The target is the phosphocarrier protein HPr from Bacillota: MIQAIVEITNNEGLHARPASDFSKTSMKYKSEIKVYKNNEEKAYNPKSILSVMSMGAVKGDVLRIEASGEDEAAAIEGLKTILENCNK

The starting antibody Fv has heavy (HC) and light (LC) chains, each numbered sequentially: VH: QVQLVQSGAEVKKPGASVKVSCKASGYISALDVFNWMRQAPGQGLEWMGWITPYGGTTKYADKFQGRVTFTLDTSISTAYMELSRLRSDDTAVYYCAREYLLPGVIDYWGQGTLVTVSS VL: DVVMTQSPLSLPVTLGQPASISCRSSQSLLDPYLGDDLHWYLQKPGQSPQLLIYKVSNRFSGVPDRFSGSGSGTDFTLKISRVEAEDVGVYYCMQDLQDTYTFGQGTKLEIK

The two are predicted to dock like this:
């Protein structure tokens, strides 16, 4: 299991378009992936667009992404890069 | 810049299998997804599926499920597509292509491999 | 499965004139996140396909600004403001729906 931490800095947050990219990217990995917002106990499933949207991440939120599995390193790199692309 | 170089043309008989290789010019990134498409003579493009470089996750179009297998050897930056139980209507140019970062954005294509299936 | 329908299938154009190619998805976009997953490719004679436009309206690197894309929902359009000889070829739209991809039939653009 490995993790990454990304702060959301985009003024509009993780809205529909970047949420879709994040979710679709996560679907390409076999690893189990969990996302936590701001030290909250609730785990969000990035392979579910509805879960990503319900997370409601906004500017200033800090996301912790955990991945466990054979492709966990690739999953973390891909998802981190999508969020960083969103932040521009 | 990524360049994708595919193996040469092949002639096969019905019932045989074909394995097409696709070599990338550089290191394979975790963000690279290899797609396979084909194009029958005079016809349009048809998506066959994709494979991820680490973990080997595959998705096959329903039409090819059960007949096609994608593999990837990251040590030599080479993707493979094997299509079995060939029929004459499998005669086509087969393309590999890279999808990088953004889902559905397929930015670099191989030169294509003609596979002819005839008796 | 999604069916992508292009119109027209054959498009003869006079050099310097505009051209317009339509692409329509059979899938109703009940999911508000799917409308931006339409891409355009060009296959010039004797060549492999190349990416032109991604996510409806974004020109890929090196694509001239005479190419533009627009649309939403199930209806999308590729426009060429002034056709040049190098624009000859077959244009394909492609939809990315979750984890599968579907190409349109292609539109053959040729100079008359």
């Amino acid at each position: 299991m490995i993790q990454a931490i990304v702060e959301i800095t985009n003024n509009e947050g993780l809205h529909a378009r970047p949420a879709s990219d994040f979710s679709k990217t996560s679907m390409k990995y076999k690893s189990e992936i969990k996302v936590y917002k701001n030290n909250e106990e609730k785990a969000y499933n990035p392979k579910s667009i509805l879960s990503v949207m319900s997370m409601g991440a906004v500017k200033g939120d800090v996301l912790r992404i955990e991945a466990s599995g054979e492709d966990e390193a690739a999953a973390i790199e891909g998802l981190k890069t999508i969020l960083e692309n969103c932040n521009k | 810049q990524v360049q994708l170089v595919q193996s040469g043309a092949e002639v096969k008989k019905p019932g045989a299998s074909v394995k097409v290789s696709c070599k990338a010019s550089g290191y394979i990134s975790a963000l690279d997804v290899f797609n396979w498409m084909r194009q029958a003579p005079g016809q349009g493009l048809e998506w066959m599926g994709w494979i991820t470089p680490y973990g080997g996750t595959t998705k096959y179009a329903d039409k090819f499920q059960g007949r096609v297998t994608f593999t990837l050897d990251t040590s030599i930056s080479t993707a493979y597509m094997e299509l079995s139980r060939l029929r004459s209507d499998d005669t086509a140019v087969y393309y590999c292509a890279r999808e990088y970062l953004l889902p559905g954005v397929i930015d670099y294509w191989g030169q294509g491999t003609l596979v002819t299936v005839s008796s | 499965d999604v069916v992508m329908t292009q119109s027209p299938l054959s498009l003869p154009v006079t050099l310097g004139q505009p051209a317009s190619i339509s692409c329509r998805s059979s899938q109703s976009l009940l999911d508000p996140y799917l409308g931006d997953d339409l891409h355009w490719y060009l296959q010039k004679p004797g060549q492999s396909p190349q990416l032109l436009i991604y996510k409806v309206s974004n020109r890929f690197s090196g694509v001239p600004d005479r190419f533009s894309g627009s649309g939403s929902g199930t209806d999308f359009t590729l426009k060429i403001s002034r056709v040049e000889a190098e624009d000859v070829g077959v244009y394909y739209c492609m939809q990315d729906l979750q984890d599968t991809y579907t190409f349109g039939q292609g539109t053959k653009l040729e100079i008359k």

All structures here are modeled, so every effect on binding is a prediction rather than a measurement.

## Trial 1: HC L31F/E99D

HC L31F/E99D is predicted to diminish binding. It puts an aromatic ring in CDR-H1 and shortens an acidic side chain in CDR-H3. Neither this variant nor the starting design docks reliably, so contacts cannot explain the result. The starting design remains the current lead.

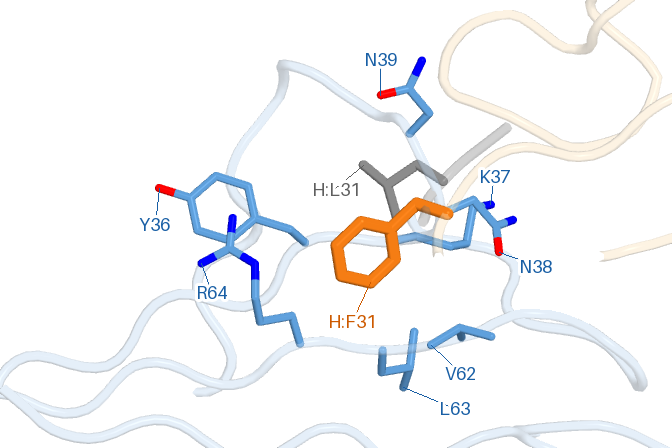
HC L31F near target K37, N38 and R64, with the old binder overlaid on the new pose (old side chain gray, new orange, target residues blue). Only one of the repeated predictions is pictured each time, with dashes for its possible hydrogen bonds; the description keeps to bonds found in a majority of the models.

## Trial 2: HC A30W/T57Y

The pair HC A30W/T57Y is also predicted to diminish binding. Large aromatics replace small residues in CDR-H1 and CDR-H2, but the antibody's placement is still too uncertain to interpret.

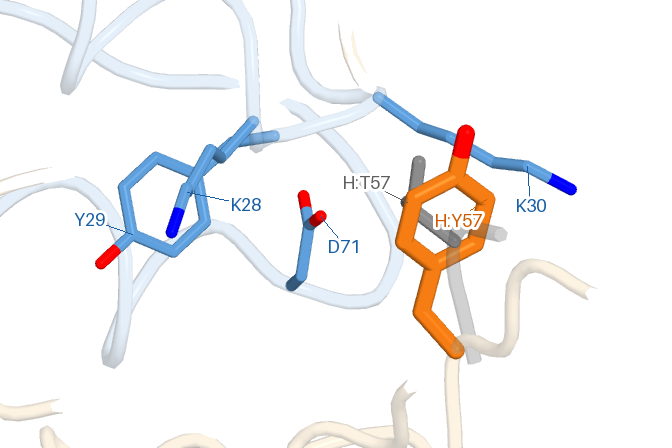
HC T57Y beside target K28, Y29, K30 and D71.

## Trial 3: HC T57H

HC T57H is predicted to boost binding. The complex now has a credible pose, with this CDR-H2 histidine hydrogen-bonding to the backbone of target M27 and resting against target K28, Y29 and K30. A polar side chain plausibly suits the accessible backbone at this helix end. The variant becomes the current lead.

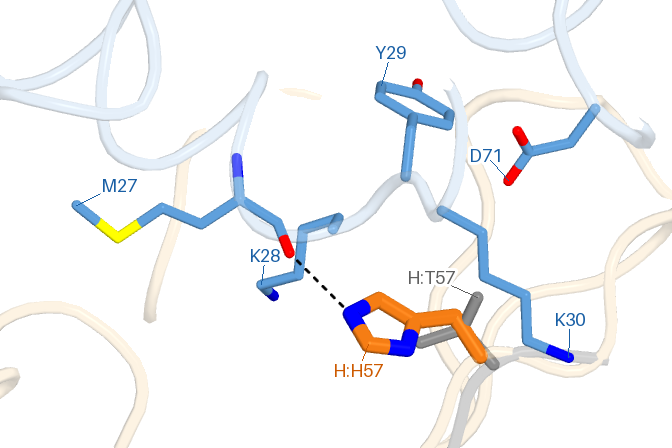
HC T57H with target M27, K28, Y29 and K30.

## Trial 4: HC H57N/P103L

Together, HC H57N/P103L boost predicted binding greatly. The asparagine hydrogen-bonds to the backbone of target K28 instead of M27 and still touches target K30.

In CDR-H3, HC P103 lies against target K24, whereas its leucine replacement has no stable partner. Its neighbors shift: HC L101 leaves target I82 and gains K28, while HC L102 picks up target I82 and N85. Removing proline may let the loop settle better, but the two substitutions' contributions cannot be separated. Both are carried forward.

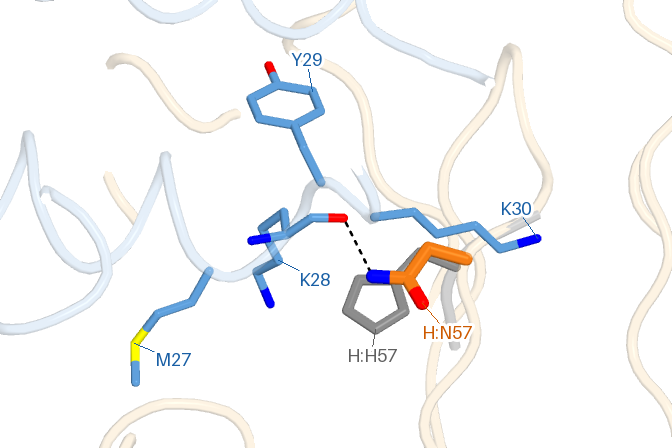
HC H57N alongside target M27, K28, Y29 and K30.

## Trial 5: HC N57T

Restoring threonine with HC N57T is predicted to diminish binding sharply. The hydrogen bond to the backbone of target K28 gives way to bonds with target D71 and the K30 backbone. Hydrogen bonds are evidently not interchangeable: asparagine's longer reach may fit this helix end better than branched threonine does. The current lead keeps asparagine.

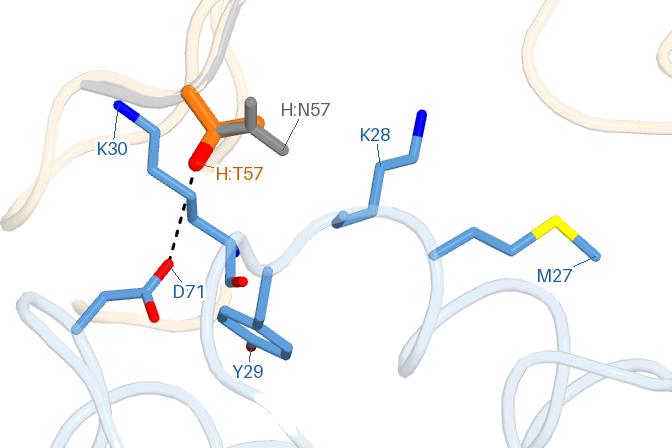
HC N57T near target K28, K30 and D71.

## Trial 6: LC G35I

A boost in predicted binding follows from LC G35I. Glycine at this CDR-L1 position makes no lasting contact, while isoleucine leans on target R17, whose long side chain offers a nonpolar stretch.

Nearby, LC D36 loses its salt bridge to target R17, but LC D31 gains one to target K24, plus a hydrogen bond to target S20. The benefit could come from direct packing, a repositioned loop or both. The substitution joins the current lead.

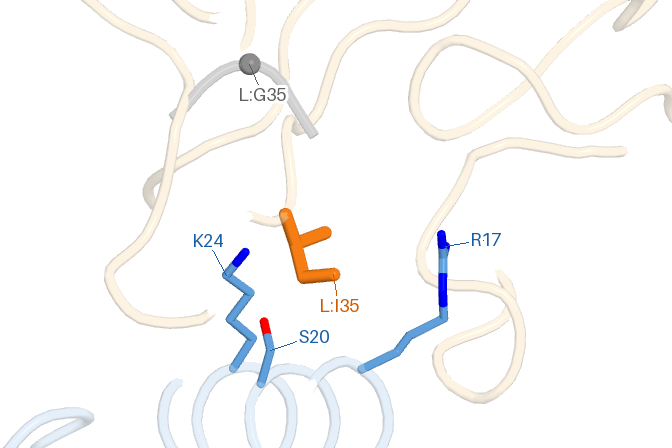
LC G35I with target R17, S20 and K24, the old binder overlaid on the new pose.

## Trial 7: HC N57T revisited

With LC I35 in place, HC N57T is again predicted to diminish binding, though less steeply. Threonine touches target K30 and bonds to target D71 but misses the K28 backbone. The repetition supports the inference that this backbone bond matters, and HC N57 stays.

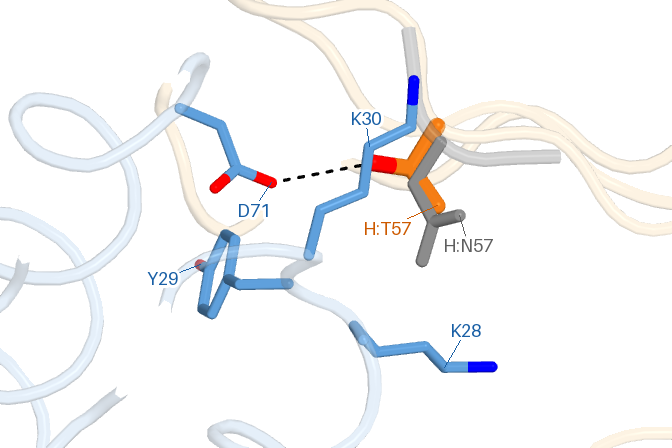
HC N57T beside target K28, Y29, K30 and D71.

## Trial 8: LC P32L

LC P32L leaves predicted binding essentially unchanged. The CDR-L1 proline already covers target I49 and L50, and leucine extends that contact to target M53. This hydrophobic patch seems to accept either side chain without rewarding the extra reach. The current lead retains proline.

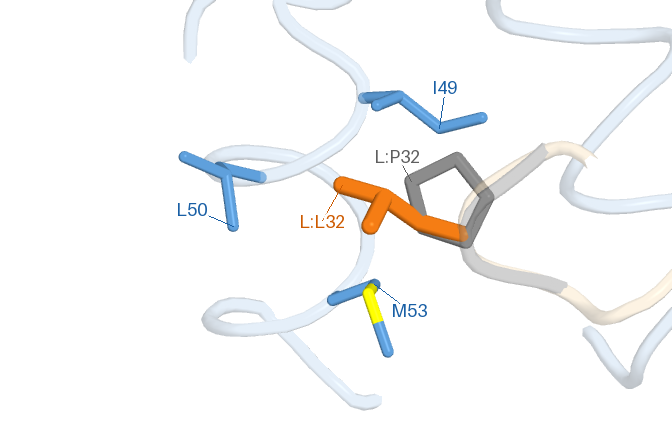
LC P32L with target I49, L50 and M53.

## Trial 9: HC L101H

HC L101H is predicted to diminish binding greatly. Leucine in CDR-H3 nestles against target T25 and K28, whereas histidine only grazes target T25, T81 and I82. HC A30 also loses its backbone hydrogen bond to target Y29 and its packing against target A74 and E77. A flat, polar ring probably fills this space poorly, and it is not kept.

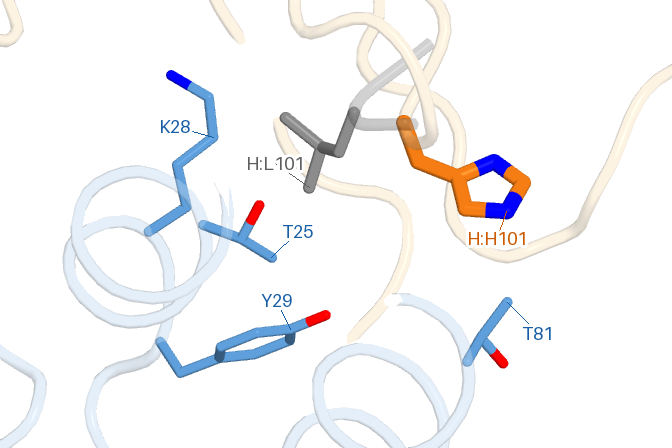
HC L101H among target T25, K28, Y29 and T81.

## Trial 10: LC D31T

Predicted binding diminishes with LC D31T. The CDR-L1 aspartate hydrogen-bonds to target S20, forms a salt bridge with target K24 and touches target I49. Neutral threonine holds none of these contacts. LC D96 picks up target K24, apparently without making up the loss, so the current lead stands.

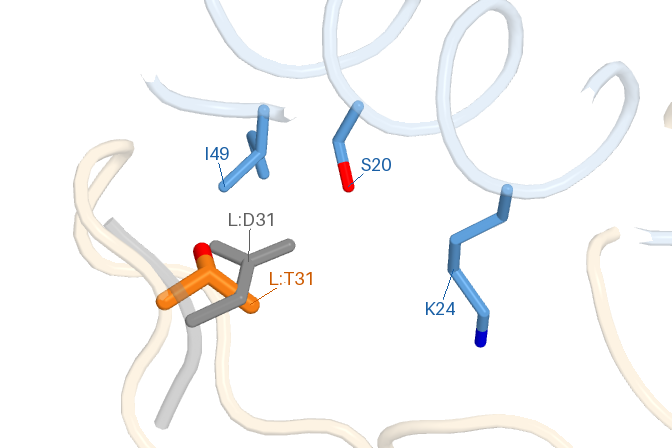
LC D31T near target S20, K24 and I49.

## Trial 11: LC D31E

LC D31E, which preserves the charge, is predicted to diminish binding too. Glutamate merely brushes target I49, and neighboring LC P32 and Y33 lose some of their packing. Charge alone therefore seems insufficient, since one extra methylene may misplace the carboxylate. Aspartate stays.

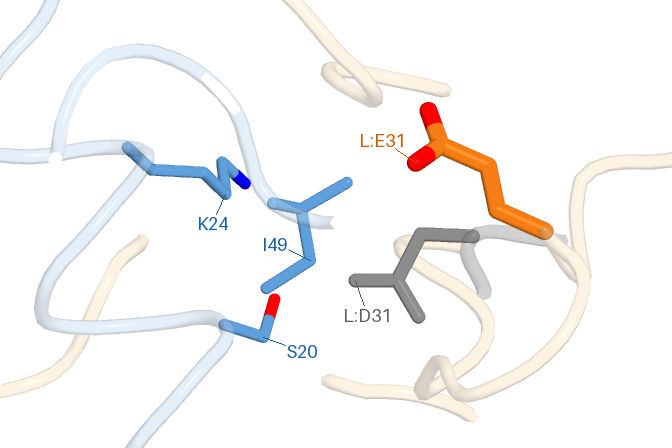
LC D31E beside target S20, K24 and I49.

## Trial 12: LC D37Q

The CDR-L1 substitution LC D37Q is predicted to diminish binding. Its salt bridge to target K24 becomes a hydrogen bond, and LC D31 loses its own bridge to that lysine. Although HC G104 and LC D96 gain contacts there, target K24 appears better served by the existing aspartate pair, which the current lead retains.

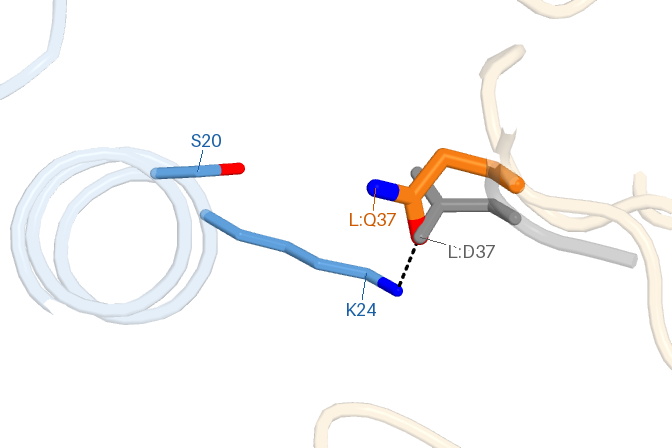
LC D37Q with target S20 and K24.

## Trial 13: HC Y54E/LC D31H

Combining HC Y54E/LC D31H diminishes predicted binding sharply. In CDR-H2, glutamate touches target A74 as tyrosine does. In CDR-L1, histidine keeps contact with target I49 but forfeits the bonds to target S20 and K24. That loss echoes the other LC D31 variants, although the added acid may also contribute. Neither substitution is adopted.

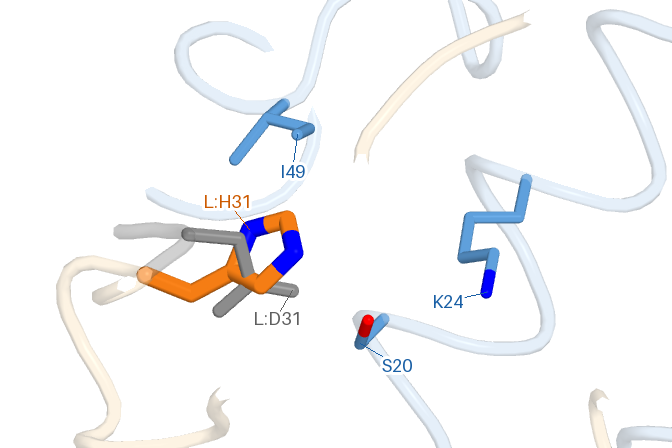
LC D31H alongside target S20, K24 and I49.

## Trial 14: LC Y33F/I35D

LC Y33F/I35D is predicted to diminish binding greatly. Phenylalanine preserves the ring's broad packing and adds target V52, but lacks the hydroxyl that bonds to the backbone of target M53. Aspartate loses isoleucine's contact with target R17 and forms no stable salt bridge, despite the opposite charges. Either loss could matter, and the current lead is unchanged.

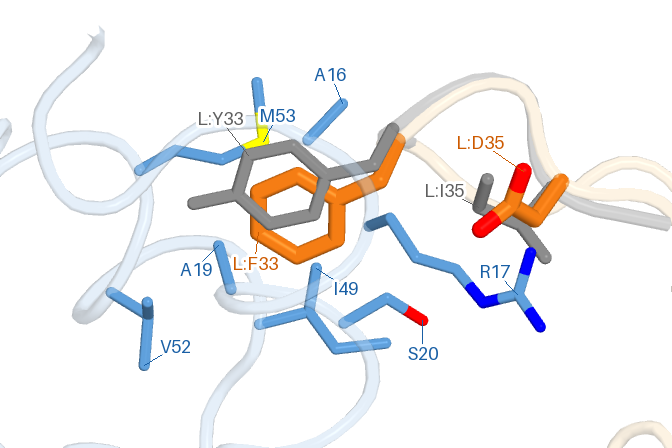
LC Y33F/I35D with target R17, S20, I49, V52 and M53.

## Trial 15: LC I35P

With LC I35P, binding is predicted to diminish. Proline still meets target R17 and also touches target S20, but LC D31 loses its hydrogen bond to that serine. Proline's constrained backbone may disturb the loop around it. Isoleucine is retained.

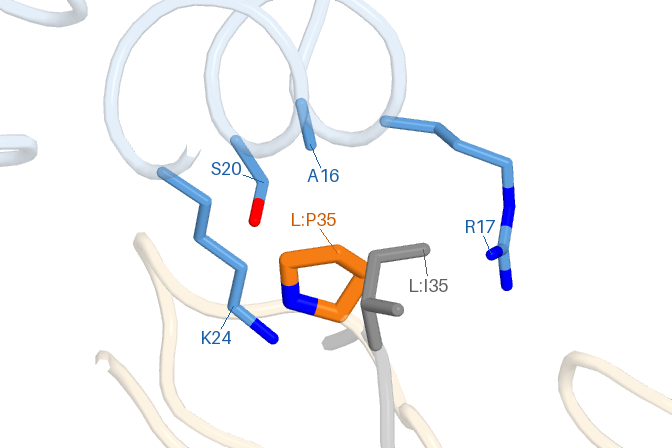
LC I35P near target A16, R17, S20 and K24.

## Trial 16: HC N57T/LC I35L

HC N57T/LC I35L is predicted to diminish binding severely. Threonine again trades the backbone of target K28 for D71, and HC G55 loses its backbone bond to target K30. Leucine keeps contact with target R17 and adds A16. Because HC N57T alone costs less in trial 7, leucine may add a penalty that its own contacts do not explain. Neither is kept.

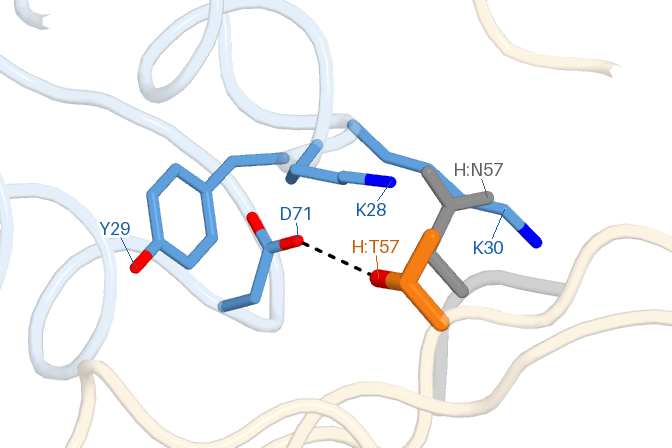
HC N57T with target K28, Y29, K30 and D71.

## What this target wants

The best design is the lead from trial 6. It differs from the start by HC T57N/P103L and LC G35I, which together are predicted to boost binding greatly and give a confidently modeled interface.

Its sequence is: VH: QVQLVQSGAEVKKPGASVKVSCKASGYISALDVFNWMRQAPGQGLEWMGWITPYGGNTKYADKFQGRVTFTLDTSISTAYMELSRLRSDDTAVYYCAREYLLLGVIDYWGQGTLVTVSS VL: DVVMTQSPLSLPVTLGQPASISCRSSQSLLDPYLIDDLHWYLQKPGQSPQLLIYKVSNRFSGVPDRFSGSGSGTDFTLKISRVEAEDVGVYYCMQDLQDTYTFGQGTKLEIK

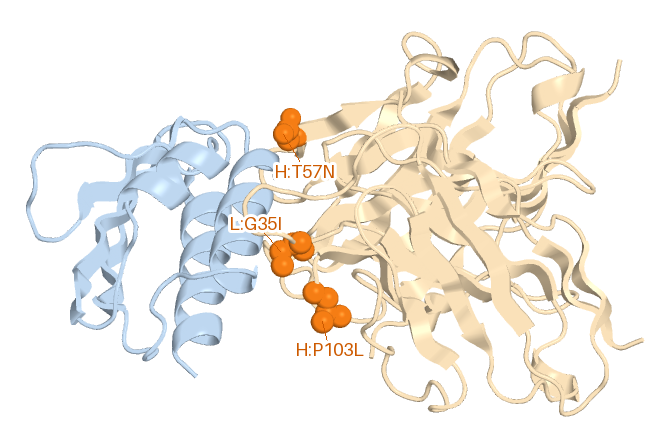
The whole final complex, with the target pale blue, the binder pale orange and side chains that differ from the start as orange spheres.

On the heavy chain, the predictions favor asparagine at HC 57 to reach the backbone of target K28, and leucine at HC 101 against target T25 and K28. In the model, HC E99, W50 and T52 and LC Y101 also surround that lysine, while HC L31 and L102 cover target I82, though none of these is tested alone.

On the light chain, they favor aspartates at LC 31 and 37 for target K24, and isoleucine at LC 35 against target R17. LC 32 accepts proline or leucine beside target I49 and L50. Tyrosine at LC 33 supplies both broad packing and a bond to the target backbone, although its hydroxyl's value is not isolated.

The predictions disfavor threonine at HC 57, histidine at HC 101, proline at LC 35, neutralizing LC D31 or D37, and lengthening LC D31. Across these trials, the placement of a contact appears to matter more than simply adding another.